Side-chain substitutions in a minibinder for a transglutaminase-like protein

The target was a transglutaminase-like domain-containing protein from Actinomycetota, possibly just one domain of it.

Target sequence: MTRYRVSHRTSYRYGLAVNDAYSVACLLPRPRPHQEVVDARVITDPVPDELDELLDVFGNRIVQIGVHHRHDAFDITATSTVDVGVQDVPDVAWSWEEVARRAAVLRGAESLAVGPYRASTSASTPVRRHDLLDALADKIFLRNRPIVEAVHALSHEIFESFVFDSTATDWATPVDTVLEQRRGVCQDFAHLAVAVLRRVGLPGSYISGYIETEPPPGQPKSIGADASHAWCSTWIPEHGWLDFDPTNDQLPPERHVTVGWGRDYADVAPVRGVVLGPSAQQIMTVAVDVSRVSPSPAAESGRSRN

Starting binder sequence: EDDDIRVFIDGPTIDFDQMDKDEVVPLLLRLFGVPKDEEAARIWEEIWDLAREGNNRDEAERIIEELFESKRRRR

Here is the predicted structure of the unmutated complex.
């Protein structure tokens, strides 16, 4: 296992003092089979009037924050220490059609755990360009193709055929636009992958977390140079969830720290909320650091794209 | 009253009045959860009123059901 220390700071400067702020943060990593949480906490400035931790319906750690006095700035800092292991890639003969059939007939607790991830959402379903989604899916989900091979092909197709472009999209960009422009960021590519999976009857999960980036060769890593990241997962009978990162074409993901997962970004957006007060110009900044607490064996050459 | 409402979703705040309500109301319902005080309850009712009038009624009802399922973690 590799031990990571994560620091994630989000800062707002409001221009004019605001009266109330209600925030929800999905910033505290949760445990999973290949991830153990050593510690995690959220602090804010100003000191909040309310700060409550709860679990959502997906099992994510959610922090609700209330600031009910005048303030002209808000900082939220999440720090965590997480032990991350290597995920297993199953050696299974299941075709993608067999997985889809098994997912469709689940009952009981397993149905509750998998079923929500088969359903369309506004963020991961095209409303117009079904033709482009189907063309993509037909290219990947060939008849009788083994599920792991199909997931590899989905990841690779997005990696090769779509361009990472932080200027092309925003949080509300529909999958139609991503299919048409073939540009986006990790959120868009995770939504696209989930849309393709669900289109062919497979469960798709949207995963929010962090990725450690590597500097160019011969350069030190800058402080705050790591990134919030999004990737995805599908369910395989008897194995469970298999993660993959289409942005970086990694199956399983490498150097990733999981915070939580849901149906789309709205279930797991890192910081979201409402501010009550006069409107004014604002400054918003984000800095993420992901560092290893102790040296690990040299990683294979990185092909990470943020 | 007369407070401006601004929304943020992993980004800068945006005036609620300038947003497409059909796109944002389901996210706001997820954001607020079960109200904890009088001010939150007032905001929640305003969002719910918008959801009942908008094109996202079915999604809003699903979100409300999910919130009630998690309600036992709060009083």
């Amino acid at each position: 296992m590799t031990r990571y220390r994560v620091s994630h700071r989000t800062s707002y400067r409001y221009g004019l003092a605001v009266n109330d702020a209600y925030s929800v943060a999905c910033l505290l990593p949760r445990p999973r089979p290949h991830q153990e949480v050593v510690d995690a906490r959220v602090i804010t400035d100003p000191v909040p009037d309310e700060l409550d931790e709860l679990l959502d319906v997906f099992g994510n750690r959610i922090v609700q924050i209330g600031v009910h006095h005048r303030h002209d700035a808000f900082d939220i800092t999440a720090t965590s220490t997480v032990d991350v292991g290597v995920q297993d890639v199953p050696d299974v003969a299941w075709s993608w059609e067999e997985v889809a059939r098994r997912a469709a007939v689940l009952r009981g607790a397993e149905s509750l755990a998998v079923g929500p991830y088969r359903a369309s959402t506004s963020a991961s379903t095209p409303v117009r360009r079904h033709d482009l989604l189907d063309a993509l899916a037909d290219k990947i989900f060939l008849r009788n193709r083994p599920i792991v091979e199909a997931v590899h092909a989905l990841s690779h197709e997005i990696f090769e055929s779509f361009v990472f472009d932080s200027t092309a999209t925003d949080w509300a960009t529909p999958v139609d636009t991503v299919l048409e422009q073939r540009r986006g960021v990790c959120q868009d590519f995770a939504h696209l992958a989930v849309a393709v999976l669900r289109r062919v009857g497979l469960p798709g999960s949207y995963i929010s977390g962090y990725i450690e980036t590597e500097p160019p060769p011969g350069q030190p890593k800058s402080i705050g140079a790591d990134a919030s990241h999004a990737w995805c997962s599908t369910w395989i009978p008897e194995h469970g969830w298999l993660d993959f990162d289409p942005t970086n074409d990694q199956l399983p993901p490498e150097r990733h720290v999981t915070v939580g997962w849901g149906r789309d970004y709205a279930d797991v957006a890192p910081v979201r909320g409402v501010v009550l007060g006069p409107s004014a110009q604002q400054i918003m900044t984000v800095a993420v650091d992901v560092s290893r607490v102790s040296p690990s064996p040299a990683a294979e050459s990185g092909r990470s794209r943020n | 009253e007369d407070d401006d409402i601004r929304v943020f979703i992993d980004g800068p705040t945006i005036d609620f009045d300038q947003m497409d309500k059909d796109e944002v109301v389901p996210l706001l319902l997820r954001l607020f959860g079960v109200p904890k005080d009088e001010e939150a309850a007032r905001i929640w009712e305003e969002i719910w009123d918008l959801a009942r009038e908008g094109n996202n009624r079915d999604e809003a009802e699903r979100i409300i059901e999910e919130l009630f399922e998690s309600k036992r973690r709060r009083r």

All structures and binding changes described here were predicted by computation, and none was observed in an experiment.

The first round made the substitution G11P in the binder, and computed binding went down. G11, in a loop after the binder's first strand, had hydrogen-bonded through its backbone to the target's Y12. The variant could not be placed reliably on the target. Proline restricts the backbone and has no amide hydrogen, either of which might have disturbed this loop. The starting sequence remained the working design.

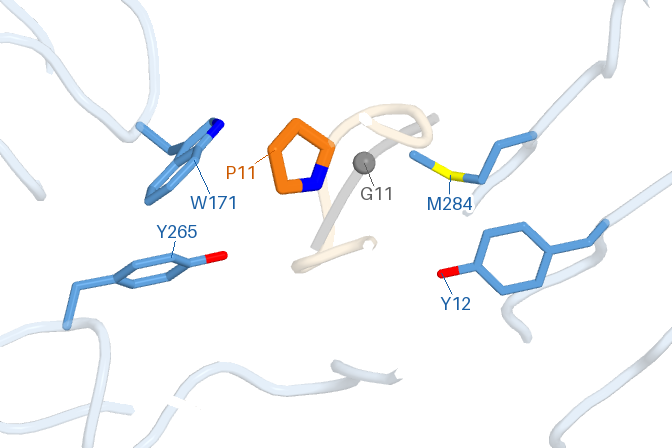
G11P, with the old residue in gray, the new one in orange and the target's Y12, W171, Y265 and M284 in blue. Throughout, dashed lines are the polar contacts of just the one model drawn; the text follows the consensus of the predictions, so the two can differ.

Round two tried G11N, which also lowered computed binding. No dependable complex emerged, so the fate of the bond to the target's Y12 was unknown. Asparagine keeps its amide hydrogen, which suggested a broader need for glycine's small size or flexibility. G11 stayed.

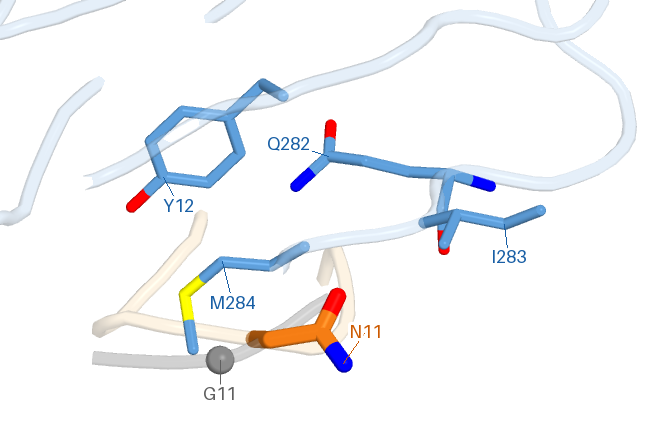
G11N beside the target's Y12, Q282, I283 and M284.

With D10M+R74I in round three, computed binding fell and the binder's position became uncertain. The binder's loop residue D10 had rested against the target's P270 and paired backbones with V271, while R74, in the binder's third helix, had no lasting target contact. D10M was thus the likelier cause, but neither substitution was tested alone, and both were dropped.

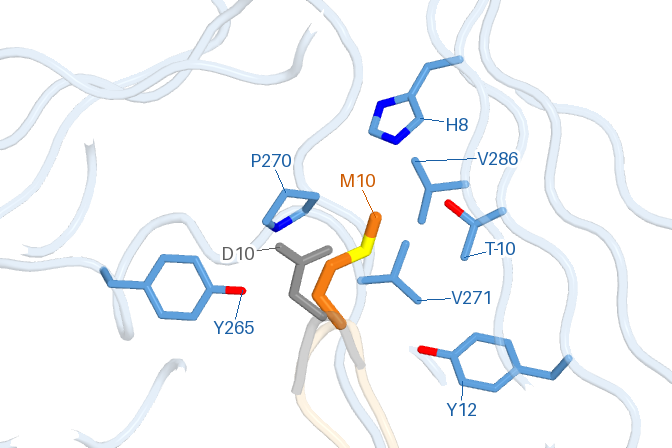
D10M among target residues including Y12, Y265, P270 and V271.

Round four combined D4P+R73L, and computed binding went down, again without a trustworthy arrangement. D4, in the binder's first strand, had paired backbones with the target's G277 and hydrogen-bonded to S279. The binder's R73, in the third helix, had made no consistent contact. Proline suits strand pairing poorly and lacks aspartate's polar group, a plausible explanation, though R73L could have contributed. Neither was kept.

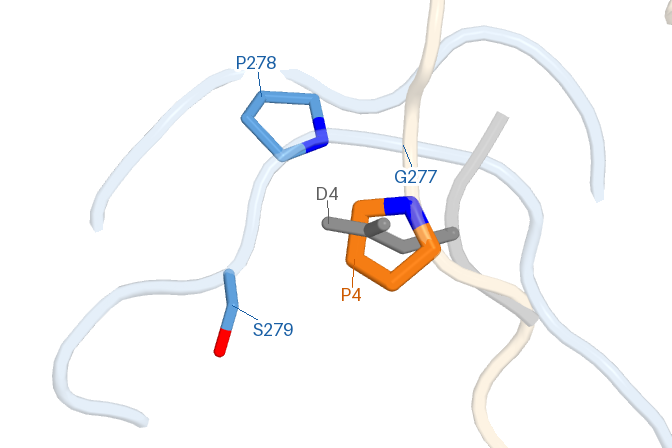
D4P next to the target's G277, P278 and S279.

T13K+L31I, in round five, reduced computed binding. The binder's loop residue T13 had touched the target's Y12 and hydrogen-bonded to Q282 through both backbone and side chain. L31, in the binder's first helix, had lain against the target's R272 and G273. With no reliable model of the variant complex, the contacts could not tell the two effects apart. The working design was unchanged.

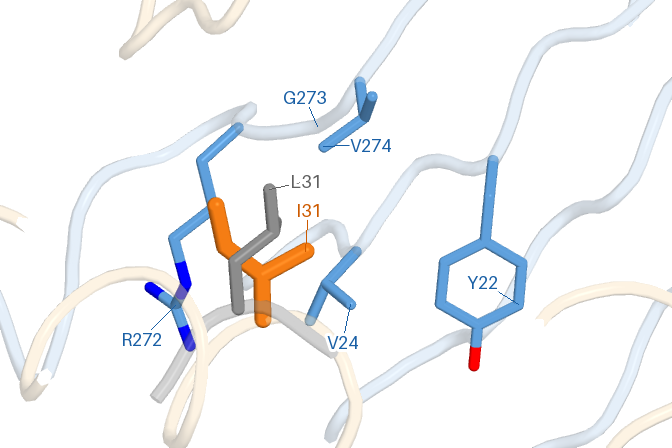
L31I with the target's Y22, V24, R272, G273 and V274.

Round six introduced R30S+L31I, and computed binding went up sharply. In the binder's first helix, R30 had formed salt bridges with the target's D264 and D267 but also sat near the like-charged R263. S30 instead hydrogen-bonded to the target's R272 and the backbone of A266. I31 kept leucine's contacts and added the target's Y22 and V274. Elsewhere, the binder's V34 gained a backbone hydrogen bond to the target's Q64, and the binder's F68 met the target's H68.

A small polar residue beside a branched hydrophobic one may have let the helix settle more snugly, although the credit belonged to the pair. Since I31 was acceptable here, T13K became the stronger suspect for round five. This variant became the working design.

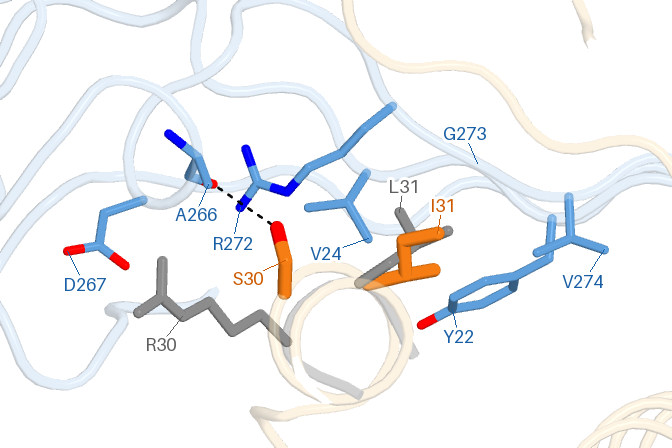
R30S+L31I near target residues including Y22, A266, D267, R272 and V274.

In round seven, T13M left computed binding about level. Methionine kept the binder's backbone bond to the target's Q282 and its contact with Y12, and also reached Y14 and V275, but gave up threonine's side-chain hydrogen bond. Extra nonpolar contact may simply have offset the polar loss. T13 was retained.

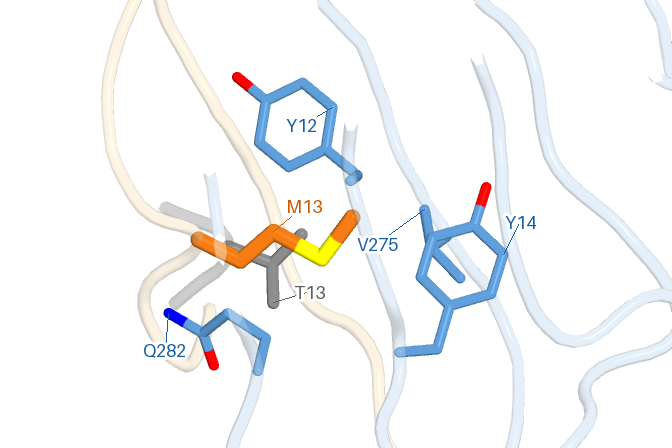
T13M against the target's Y12, Y14, V275 and Q282.

Computed binding dropped steeply with R6K+R72Y in round eight. In the binder's first strand, K6 preserved arginine's hydrogen bonds to the backbones of the target's V275 and P278. In the third helix, R72 had formed a salt bridge with the target's D20, whereas Y72 leaned on E50 and Q64. The binder's S30 also lost its backbone bond to the target's R272. The missing charge pair was a reasonable suspect, though it was not isolated. Both substitutions were discarded.

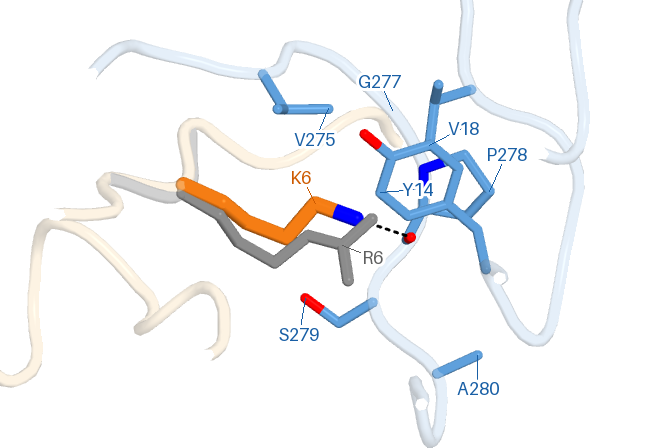
R6K with target residues including V275, G277, P278 and S279.

Round nine tested D3Q+R72E, and computed binding went far down. Near the binder's N-terminus, Q3 kept aspartate's hydrogen bond to the target's N19 but no longer lay against L276 and G277. E72 made no persistent contact, as might be expected of an acid put in place of the partner of the target's D20. Both variants at binder position 72 had now lost that salt bridge, but each carried a second substitution. D3 and R72 stayed.

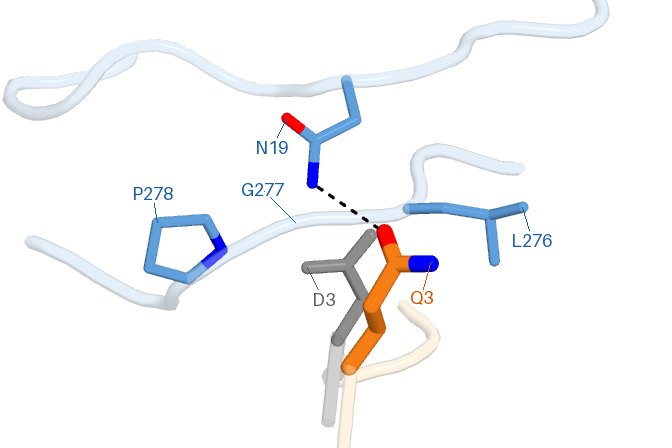
D3Q beside the target's N19, L276, G277 and P278.

F32K, in round ten, brought a large fall in computed binding. F32, in the binder's first helix, had nestled against the target's Y22 and V274, and the lysine variant found no well-defined position. Replacing an aromatic ring with a flexible, charged chain probably deprived this hydrophobic patch of its partner. F32 was kept.

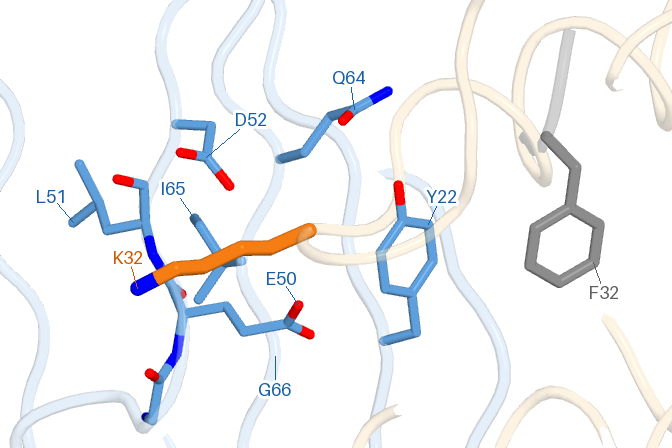
F32K, overlaid on the earlier design's pose, near target residues including Y22, E50, D52 and Q64.

Round eleven made V34H, and computed binding went up. In the loop after the binder's first helix, histidine touched the target's L54, D56 and I62 and kept the backbone bond to Q64, just as valine had. The binder's K71 lost contact with the target's E50. These contacts did not explain the gain, though a polar ring could suit a surface that mixes greasy and acidic groups. H34 entered the working design.

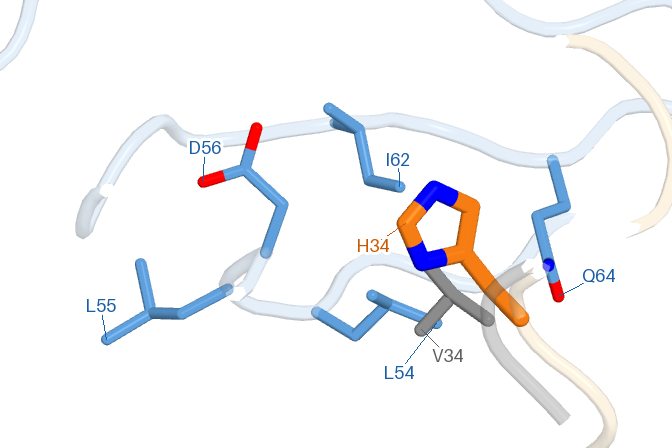
V34H with the target's L54, L55, D56, I62 and Q64.

With D3L in round twelve, computed binding went down heavily, and the complex could no longer be modelled with confidence. Leucine is close to aspartate in size but cannot make the side-chain hydrogen bond that the binder's D3 had offered the target's N19. Q3 had kept that bond in a poorly performing pair, so aspartate's charge or short reach might also have mattered. D3 remained.

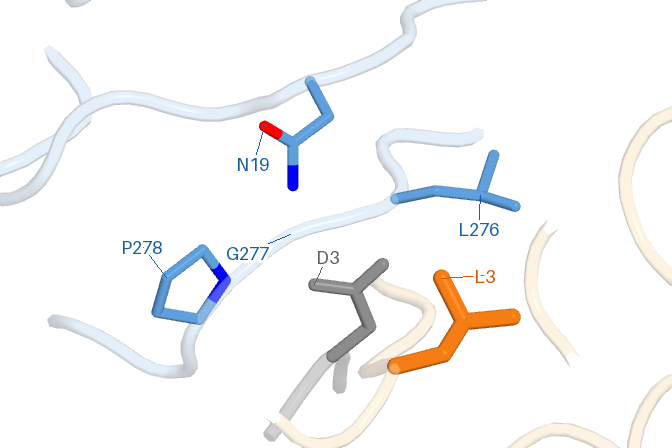
D3L near the target's N19, L276, G277 and P278.

Round thirteen tried R6E, and computed binding declined. The binder's strand still paired with the target's V275, but the hydrogen bond to the P278 backbone gave way to one with S279, while the binder's D4 lost a bond to that serine. Glutamate cannot donate to a backbone carbonyl as arginine and lysine can, and it may have competed with D4. R6 was retained.

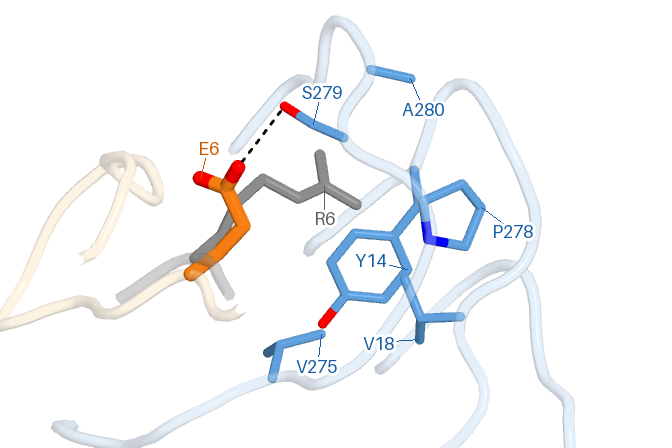
R6E among target residues including V275, P278, S279 and A280.

G11F, in round fourteen, sent computed binding far down. Like proline and asparagine, phenylalanine left the binder without a credible placement where glycine had bonded to the target's Y12. Such different replacements all doing badly suggested that the loop had little room for a side chain, or needed backbone angles that favor glycine. G11 stayed.

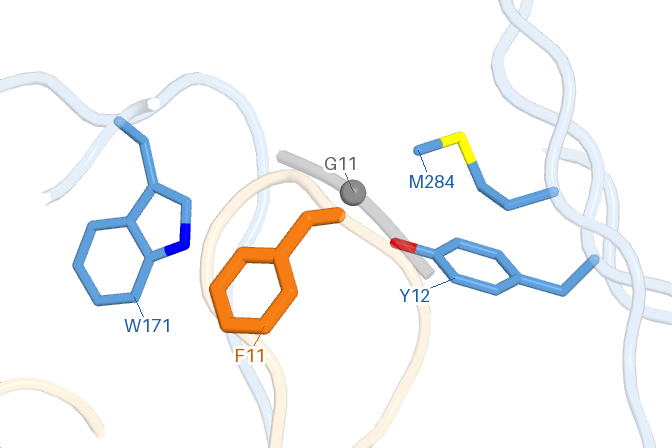
G11F with the target's Y12, W171 and M284.

Round fifteen brought I9D, and computed binding rose. In the binder's first strand, I9 had touched the target's W171, Y265, A269 and R272. D9 kept only Y265 and R272 but added a hydrogen bond to Y265, and its negative charge probably suited the nearby arginine, although no salt bridge was seen. The binder's K71, R72 and R75 also gained contacts with the target's E50, H68 and H69, respectively, while a few contacts elsewhere were lost. D9 joined the working design.

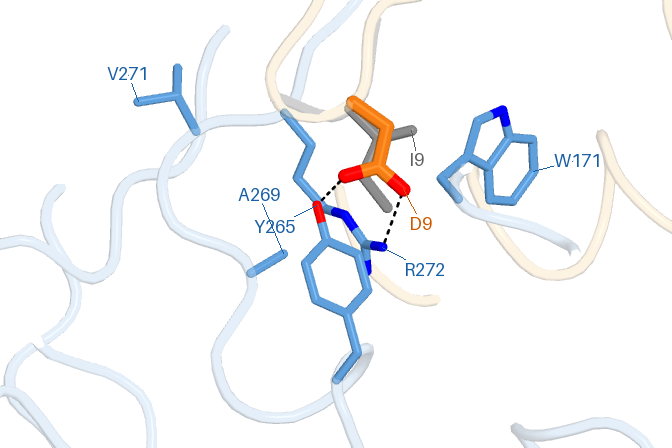
I9D beside the target's W171, Y265, A269, V271 and R272.

In round sixteen, P12N lowered computed binding greatly. The binder's P12 had only grazed the target's Y12, Q282 and M284, whereas N12 hydrogen-bonded to W171. Its neighbors in the binder paid for this: G11 lost its bond to the target's Y12, and T13 lost its contact with Y12 and its backbone bond to Q282. New bonds from the binder's R6 and D10 did not compensate. Proline had probably held the loop in shape, and it was kept.

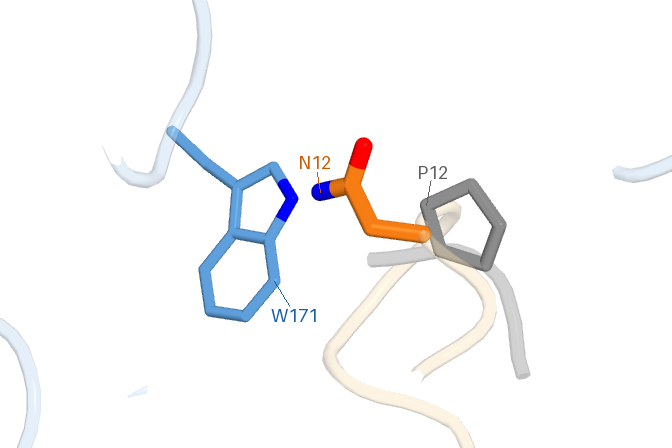
P12N and the target's W171, with the old binder overlaid on the new pose.

The best design overall carried I9D+R30S+L31I+V34H. Its computed binding was far above that of the start, and its interface was predicted with confidence.

Final binder sequence: EDDDIRVFDDGPTIDFDQMDKDEVVPLLLSIFGHPKDEEAARIWEEIWDLAREGNNRDEAERIIEELFESKRRRR

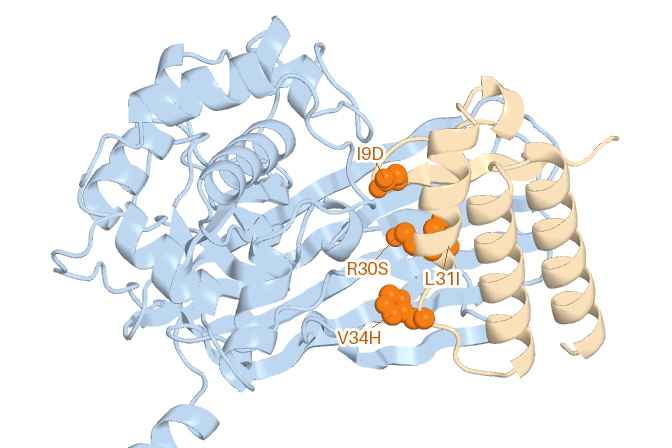
The final complex, with the target in pale blue, the binder in pale orange and side chains that differ from the start as orange spheres.

For this target, the predictions favored a binder whose residues 4, 6, 8 and 10 paired backbones with the target's stretch from V271 to G277, with F8 lying across it. They preferred aspartate at binder position 3 by the target's N19, arginine at 6 by P278, and aspartate at 9 by Y265 and R272. The following loop did best with G11 and P12, while position 13 accepted threonine or methionine.

In the binder's helices, the predictions favored a small polar S30 together with a branched I31, and an aromatic F32 against the target's Y22 and V274, a patch also covered by the binder's F68. Histidine was preferred at binder position 34, and basic residues at 36, 71, 72 and 75 faced the target's acidic D20, D49, E50 and D52. The predictions argued against replacing the binder's G11 or P12, or placing leucine at 3, glutamate at 6 or lysine at 32. Less certainly, because the substitutions came in pairs, they also disfavored proline at 4, methionine at 10, lysine at 13 and removal of the positive charge at 72.